Antibody Fv mutations against an Elusimicrobiota ACT domain

The target is an ACT domain-containing protein from an Elusimicrobiota bacterium.

Target sequence: MKIKAVDCLEWKAPNKPGELLRFAAAFKKKGVDMDILWNCGPHGLIGGAAKKPAKLAAALKELGVQAQACTGFHIMGKDKAGALVKVFEKLSAAGINVDFCTALAAKGKFAAVVWVKDGDVAMARKALKA

Starting Fv: VH: EVKLHQSGAELVNPGASVKISCKAPGYSDTSRRTEWVKQRPGHGLEWIGEIHLNYLVANYNEKFKDKATFTADTSSNTAYMQLSSLTSDDSAVYYCAKDGFGYWGQGTTVTVSS VL: DIELTQSPSSMYASLGERVTITCKASQDIDNYLNWFQQKPGKSPKTLIYHASNLYDGVPSRFSGSGSGQDYSLIISSLEFEDMGIYYCLQVYQRPYTFGGGTKLELK

Here is the predicted structure of the unmutated complex.
């Protein structure tokens, strides 16, 4: 199992039809190649990471969006029952709350990203050896 | 261990500007966010703000939003803080910090002549 | 802004003595409190993060405790090298804020 800290941006958007399309279309037009894209509609949050961070930041600025930097912990491994348990155990033992988590399994592998509060990032890196 | 190196001491005239640098080794997770702190005798320590090197996203303490400007050069892993319209109140030691304040620079003394 | 009030502002203590320094926050900061030491003419050195976790290389005689609004830094047995000024710092919400400091001097 491989764990790596990833620089992300997150920003607010109205929770309405077409908002995610507006960003996706702008990213396509600007050639922004996203590695991570997530949306939490009830909180009006969109976020992600791009292969070329400067392109993402420029695209968001052109859309008039004020983004905040955050850190995700990207986790990759073989798709096994309970694969994330060790990760959550380490974070729990360090007193770290998981603010957001997403995981996807495909073709016998899984990928997940875990986000923590900014104040927990340094401690999360130590706990996860990332 | 992460070791932060700041630019040297500055003696400047009132009304001038100064730019302080903070260089960290390599591009690692522990060096992405740079915090800036002011220390004056009798005034304690004050957080000026922070910048994230990869995205160049900055957060300023409202008290310093018209005094400090953060920039960075990601290719050299160097953060900068420019202080403008200097007055005697700006005479202080300025620190950078990274990794949630886990690592601190050696400090840069700015002296504004009276 | 979250205010941090440190007590005492200064103190004298003997070698081997147990020293306790307190930091009170104006609101609940959910253990997002760091402690650091600054020796005369030197840059700060972080001792404790998230209220109770020691940074690498910090001697085990240092410990942190507390929750909510009330936090403490404890030196179990004071040594010569522990002289300096101790600060708390909250990283719960921006703007981040510091305590006023506690000057620790050896008798």
């Amino acid at each position: 199992m491989k764990i790596k800290a990833v620089d992300c941006l997150e920003w607010k958007a109205p929770n309405k039809p077409g908002e995610l399309l507006r960003f996706a279309a702008a990213f396509k037009k600007k050639g922004v190649d996203m590695d991570i894209l997530w949306n939490c509609g009830p909180h009006g949050l969109i976020g992600g990471a791009a292969k070329k961070p400067a392109k993402l930041a420029a695209a968001l600025k052109e859309l008039g969006v004020q983004a905040q930097a955050c850190t995700g912990f990207h986790i990759m491994g073989k798709d096994k029952a309970g694969a994330l348990v060790k990760v959550f155990e380490k974070l729990s033992a360090a007193g770290i709350n998981v603010d957001f988590c997403t995981a996807l399994a495909a073709k016998g592998k899984f990928a997940a990203v875990v986000w923590v509060k900014d104040g927990d990032v340094a401690m999360a890196r130590k706990a996860l050896k990332a | 261990e992460v070791k932060l190196h700041q630019s040297g001491a500055e003696l400047v005239n009132p009304g001038a500007s100064v730019k302080i640098s903070c260089k960290a080794p390599g591009y690692s997770d522990t060096s992405r966010r740079t915090e800036w702190v002011k220390q004056r005798p009798g005034h304690g320590l004050e957080w000026i703000g922070e910048i994230h090197l990869n995205y160049l996203v900055a957060n300023y303490n409202e008290k310093f939003k018209d005094k400090a400007t953060f920039t960075a050069d990601t290719s050299s892993n160097t953060a900068y803080m420019q202080l403008s319209s200097l007055t005697s109140d700006d005479s202080a030691v300025y620190y950078c910090a990274k990794d949630g304040f886990g690592y601190w620079g050696q400090g840069t003394t700015v002296t504004v002549s009276s | 802004d979250i205010e941090l009030t440190q007590s005492p502002s200064s103190m004298y203590a003997s070698l081997g003595e147990r020293v306790t320094i307190t930091c009170k926050a104006s609101q609940d900061i959910d253990n997002y409190l760091n402690w650091f030491q600054q020796k005369p003419g030197k840059s700060p050195k972080t001792l404790i993060y998230h209220a109770s976790n020691l940074y690498d290389g910090v001697p085990s005689r240092f410990s942190g405790s507390g929750s909510g609004q009330d936090y403490s830094l404890i030196i179990s047995s004071l040594e010569f090298e522990d002289m300096g000024i101790y600060y708390c710092l909250q990283v719960y919400q921006r703007p981040y804020t510091f305590g006023g400091g506690t000057k620790l001097e050896l008798k």

All structures here are models, and every statement about binding is a computed prediction rather than a measurement. Each chain is numbered sequentially, with H: and L: marking heavy- and light-chain residues and no prefix on the target's.

1. The first candidate has asparagine in place of H:Arg32, histidine in place of L:Asn53 and glutamate in place of L:Tyr55. The CDR-H1 arginine pairs with Asp7, while the CDR-L2 residues only graze Met123 and Lys126, respectively. Predicted affinity increases, and this becomes the template. H:Asn32 hydrogen-bonds to Asp7, L:His53 lies against Met123 and bonds to the Ala94 backbone, and L:Glu55 forms a salt bridge with Lys126. The firmer CDR-L2 contacts probably make up for the lost arginine charge.

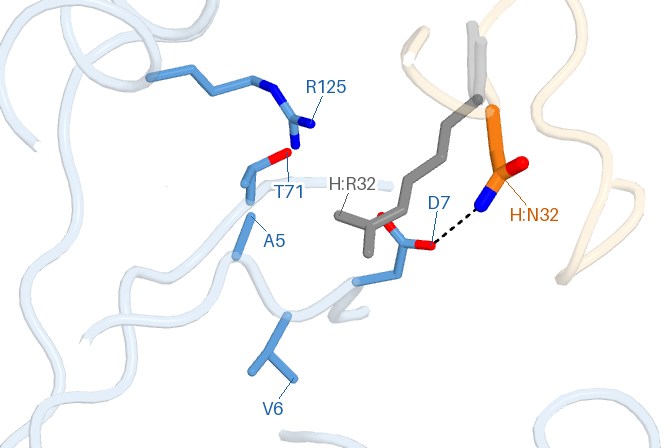
Asparagine in place of H:Arg32 near Asp7 and Arg125, with the old side chain gray, the new one orange and target residues blue. Here and below, any dashes link polar atoms that lie close in one sampled model; some don't hold up in repeat predictions, and the text doesn't count them.

2. Next come glutamine in place of H:Asp99, which brushes Ala122 from CDR-H3, and tyrosine in place of L:His50, which hydrogen-bonds to Asp120 and rests on Met123. The calculation strongly disfavors the pair. No reliable pose emerges, so the cause cannot be read from contacts.

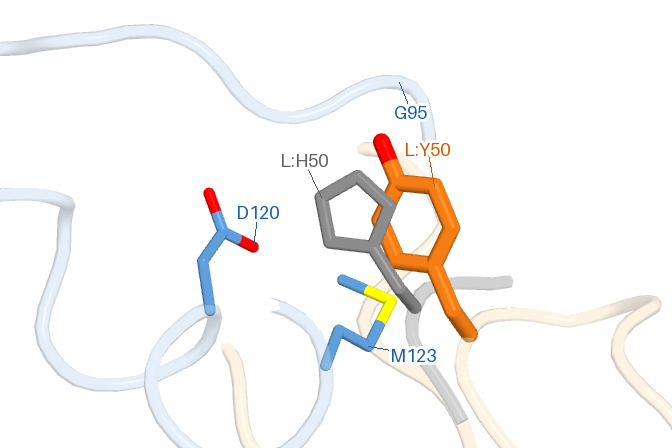
Tyrosine in place of L:His50, with Gly95, Asp120 and Met123.

3. This candidate has tryptophan in place of H:Tyr55 and threonine in place of L:Tyr32. The CDR-H2 tyrosine bonds to the Asp7 backbone and covers Asp7, Cys8, Leu9, Pro53 and Leu56. The CDR-L1 tyrosine lies across Lys117, Gly119 and Asp120, hydrogen-bonding to the last. Predicted affinity decreases sharply, and again the model cannot place the Fv with confidence. The indole may be too bulky, or threonine too short.

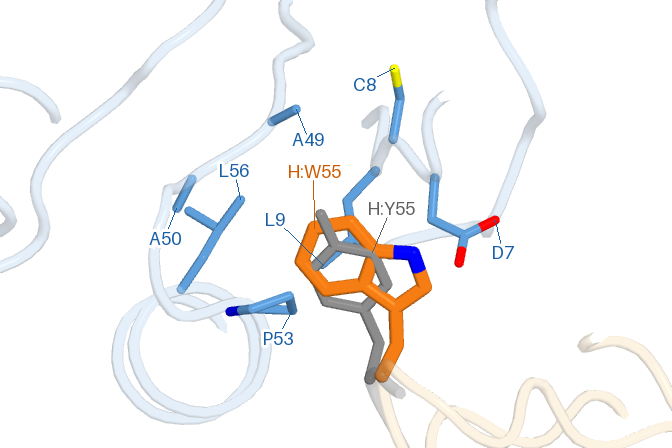
Tryptophan in place of H:Tyr55, with Asp7, Cys8, Leu9, Pro53 and Leu56.

4. Phenylalanine goes in place of H:Tyr55 on that same patch, with leucine in place of H:Gly102 and arginine in place of L:Tyr96, CDR3 residues that make no stable contact. The combination is predicted to improve binding and becomes the template. H:Phe55 gives up the hydrogen bond and Leu56 but reaches Ala57 and Ala69, fitting a largely nonpolar surface. H:Leu102 meets Ala122, L:Arg96 pairs with Asp118, and H:Asp99 now bridges to Arg125. Both packing and charge pairing plausibly contribute.

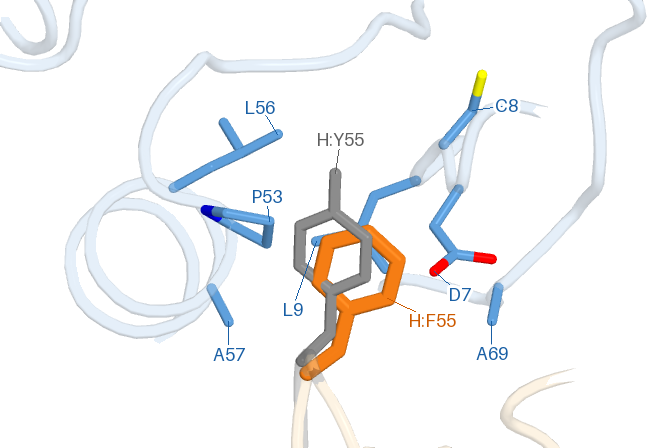
Phenylalanine in place of H:Tyr55, with Asp7, Leu9, Pro53, Ala57 and Ala69.

5. Histidine in place of L:Tyr32, over Lys117, Gly119 and Asp120, comes with proline in place of L:Arg94 and serine in place of L:Arg96. Both arginines pair with Asp118. These mutations are predicted to be strongly deleterious. The histidine preserves the tyrosine's contacts, and the L:Tyr92 backbone gains a bond to Lys117, but proline and serine make no lasting contact and H:Asn59 loses its bond to Gln68. Stripping positive charge from around Asp118 is the likeliest cost.

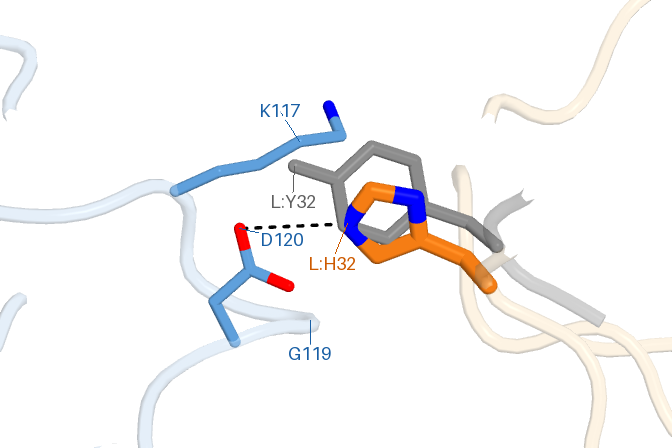
Histidine in place of L:Tyr32, with Lys117, Gly119 and Asp120.

6. Here we have asparagine in place of the noncontacting H:Leu56, arginine in place of L:Tyr32 beside Asp120, and lysine in place of L:Arg94, a partner of Asp118. Predicted affinity decreases. H:Asn56 stays clear of the target, and L:Arg32 pairs with Asp120 but packs only on Gly119. The lysine scarcely reaches Asp118, suggesting that charge without arginine's reach is insufficient. H:Arg33 also loses its bond to Ala69, and H:His52 its hold on Asp7.

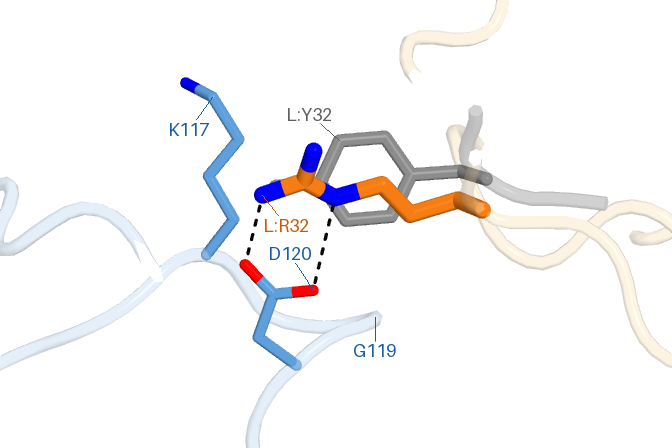
Arginine in place of L:Tyr32, with Lys117, Gly119 and Asp120.

7. Methionine goes in place of H:Arg33, which links the Ala69 backbone to the Asp118 carboxylate, and tyrosine in place of H:Asn59, which hydrogen-bonds to Gln68. The pair is expected to reduce affinity. The tyrosine lies on Gln68 and takes up a bond to the Ala69 backbone, but methionine only skims Ala69, and L:Arg94 also releases Asp118. The weakened charge network probably outweighs the new packing.

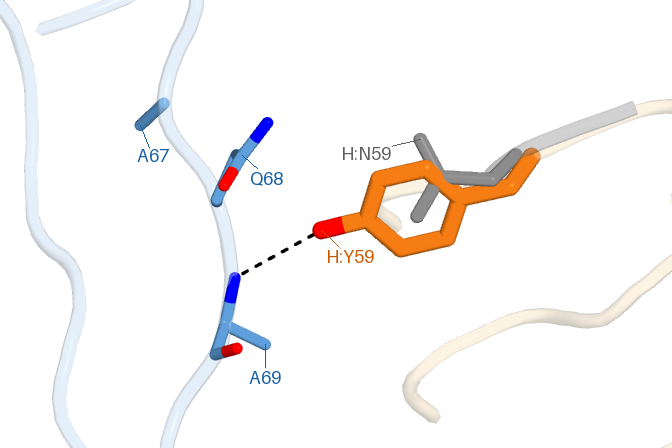
Tyrosine in place of H:Asn59, with Ala67, Gln68 and Ala69.

8. This candidate has glutamate in place of H:Arg33 by Ala69 and Asp118, tyrosine in place of H:Phe55 on the Leu9 and Pro53 patch, and arginine in place of L:Tyr32 by Asp120. It is predicted to impair binding severely. The tyrosine regains the Asp7 backbone bond, L:Arg32 pairs with Asp120, and L:His53 loses its bond to Ala94. H:Glu33 puts a carboxylate close to Asp118, making repulsion the chief suspect.

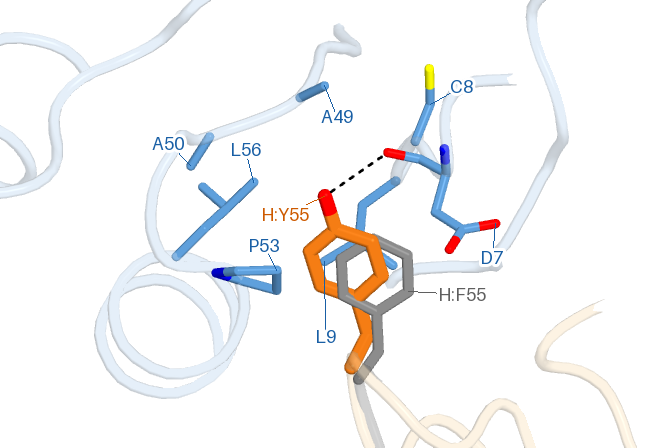
Tyrosine in place of H:Phe55, with Asp7, Cys8, Leu9, Pro53 and Leu56.

9. Tryptophan in place of H:Asn32, which bonds to Asp7, accompanies asparagine in place of H:Val57, which lightly touches Leu9, Ala67 and Ala69. Predicted affinity decreases steeply, leaving no trustworthy pose. Crowding near Asp7 or an amide facing nonpolar residues could be responsible, but neither can be confirmed.

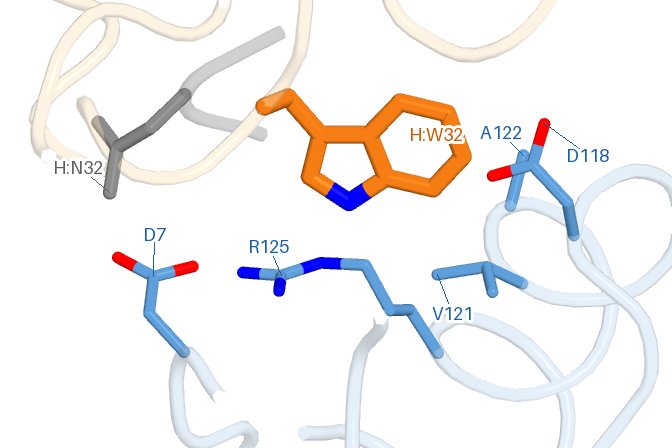
Tryptophan in place of H:Asn32, with Asp7, Asp118, Ala122 and Arg125.

10. Alanine goes in place of H:Val57, at the edge of Leu9, Ala67 and Ala69, and phenylalanine in place of L:Arg94, opposite Asp118. The calculation disfavors this candidate. Alanine falls short of the target, and the ring hardly touches Asp118, whose charge it cannot balance. H:Arg33 settles against Ala69, but H:Asn59 lets go of Gln68 and H:Leu102 of Ala122. The missing salt bridge is probably part of the cost.

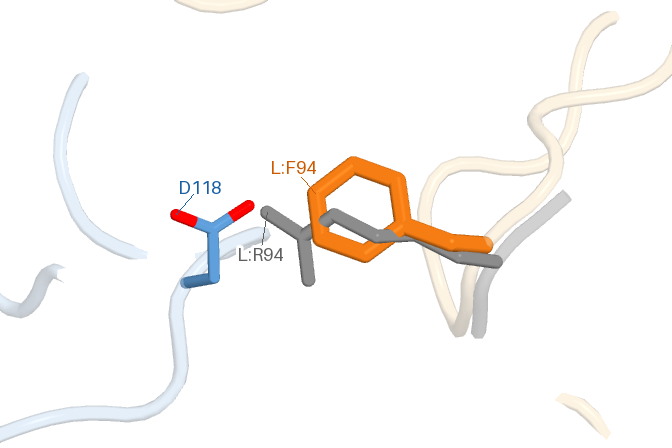
Phenylalanine in place of L:Arg94, with Asp118.

11. Lysine in place of L:Tyr32, across Lys117, Gly119 and Asp120, comes with serine in place of L:Gln93, which has no regular target contact. The pair is predicted to be neutral, so the template stands. Lysine packs on Lys117 and Gly119 and pairs with Asp120, apparently a fair exchange for the ring, while serine stays out of contact. H:Leu102 reaches Lys126 and L:Val91 reaches Gly119, but L:His53 loses its Ala94 bond.

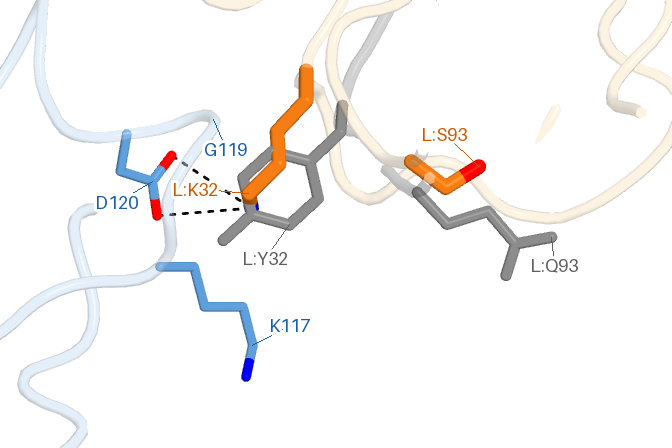
Lysine in place of L:Tyr32 and serine in place of L:Gln93, with Lys117, Gly119 and Asp120.

12. Now arginine goes in place of L:Tyr32 at that same site, with glutamate in place of L:Tyr92, whose CDR-L3 side chain does not engage the target. The calculation favors this candidate, making it the template. Arginine covers Lys117, Gly119 and Asp120 and pairs with Asp120, though it sits near the positive Lys117. L:Glu92 forms a salt bridge with that lysine, which may offset the repulsion and help explain why this arginine fares better here than in candidates 6 and 8. L:Val91 meets Gly119, and the L:His53 bond to Ala94 lapses.

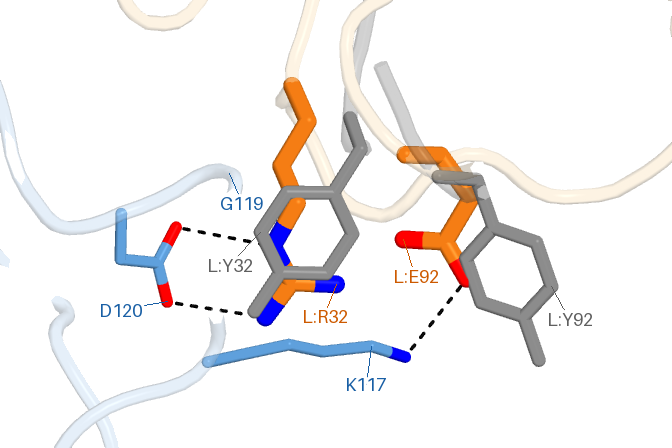
Arginine in place of L:Tyr32 and glutamate in place of L:Tyr92, with Lys117, Gly119 and Asp120.

13. This candidate has lysine in place of L:Arg32, the partner of Asp120, and valine in place of L:Tyr49, a framework residue lying on Met123 and Lys126. It is predicted to impair binding. Lysine keeps the packing and the Asp120 bridge, but valine only grazes Met123. Although L:His50 reaches Gly95, L:Asp56 parts from Lys126 and L:Glu92 from Lys117. Losing the ring's cover of the helix and these ion pairs plausibly explains the result.

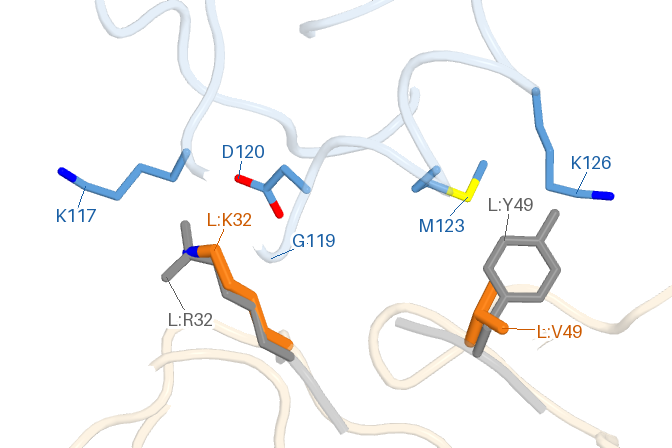
Lysine in place of L:Arg32 and valine in place of L:Tyr49, with Lys117, Asp120, Met123 and Lys126.

14. Leucine goes in place of both H:Asn54, which hydrogen-bonds to Asp7, and L:Val91, which rests on Gly119. The pair is expected to enhance affinity and is carried forward. H:Leu54 packs against Asp7 and Pro53, while L:Leu91 makes only glancing contact with Gly119. Extending the nonpolar cover beside H:Phe55 is the likelier source of the gain, though neither mutation is tested alone.

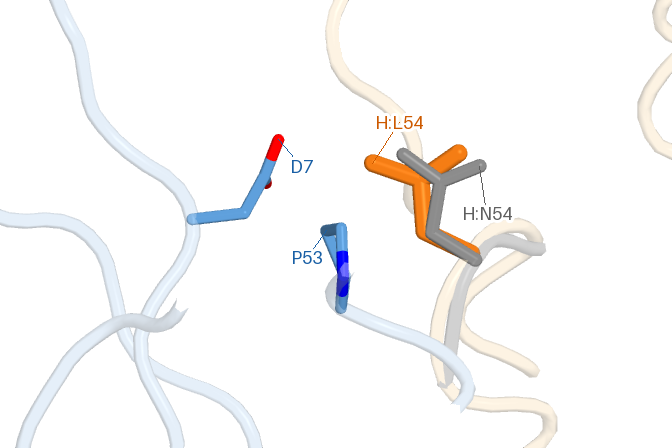
Leucine in place of H:Asn54, with Asp7 and Pro53.

Candidate 14, which inherits the mutations of candidates 1, 4 and 12, is the best overall, with a confidently modeled interface and much higher predicted affinity than the starting Fv.

Final Fv: VH: EVKLHQSGAELVNPGASVKISCKAPGYSDTSNRTEWVKQRPGHGLEWIGEIHLLFLVANYNEKFKDKATFTADTSSNTAYMQLSSLTSDDSAVYYCAKDGFLYWGQGTTVTVSS VL: DIELTQSPSSMYASLGERVTITCKASQDIDNRLNWFQQKPGKSPKTLIYHASHLEDGVPSRFSGSGSGQDYSLIISSLEFEDMGIYYCLQLEQRPRTFGGGTKLELK

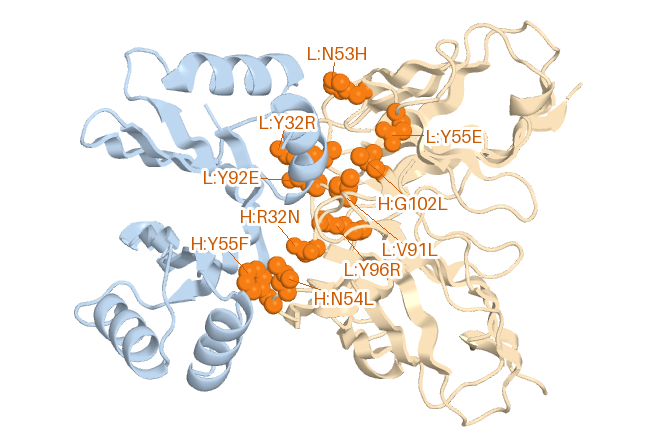
The final complex, with the target pale blue, the Fv pale orange and side chains that differ from the start as orange spheres.

The predictions favor a binder that covers the target's nonpolar patch and matches the charges along its Asp118 to Lys126 helix. The strand from Asp7 to Leu9, with Pro53, Ala57 and Ala69, suits H:Leu54 and H:Phe55, while H:Asn32 and H:His52 supply hydrogen bonds to Asp7 and H:Asn59 to Gln68. Asp118 calls for arginines at H:33, L:94 and L:96. Asp120 takes H-bond donors, here L:His50 and L:Arg32, the latter favored alongside L:Glu92 on Lys117. Arg125 and Lys126 suit the carboxylates of H:Asp99 and L:Glu55. Rings at L:49 and L:53 cover Met123, and H:Leu102 adds packing on Lys126.

Above all, the calculations argue against removing or reversing the positive charges around Asp118. Tryptophan at H:32 or H:55, tyrosine at L:50 and small residues at L:32 or L:49 also warrant caution, although each appears only alongside another mutation.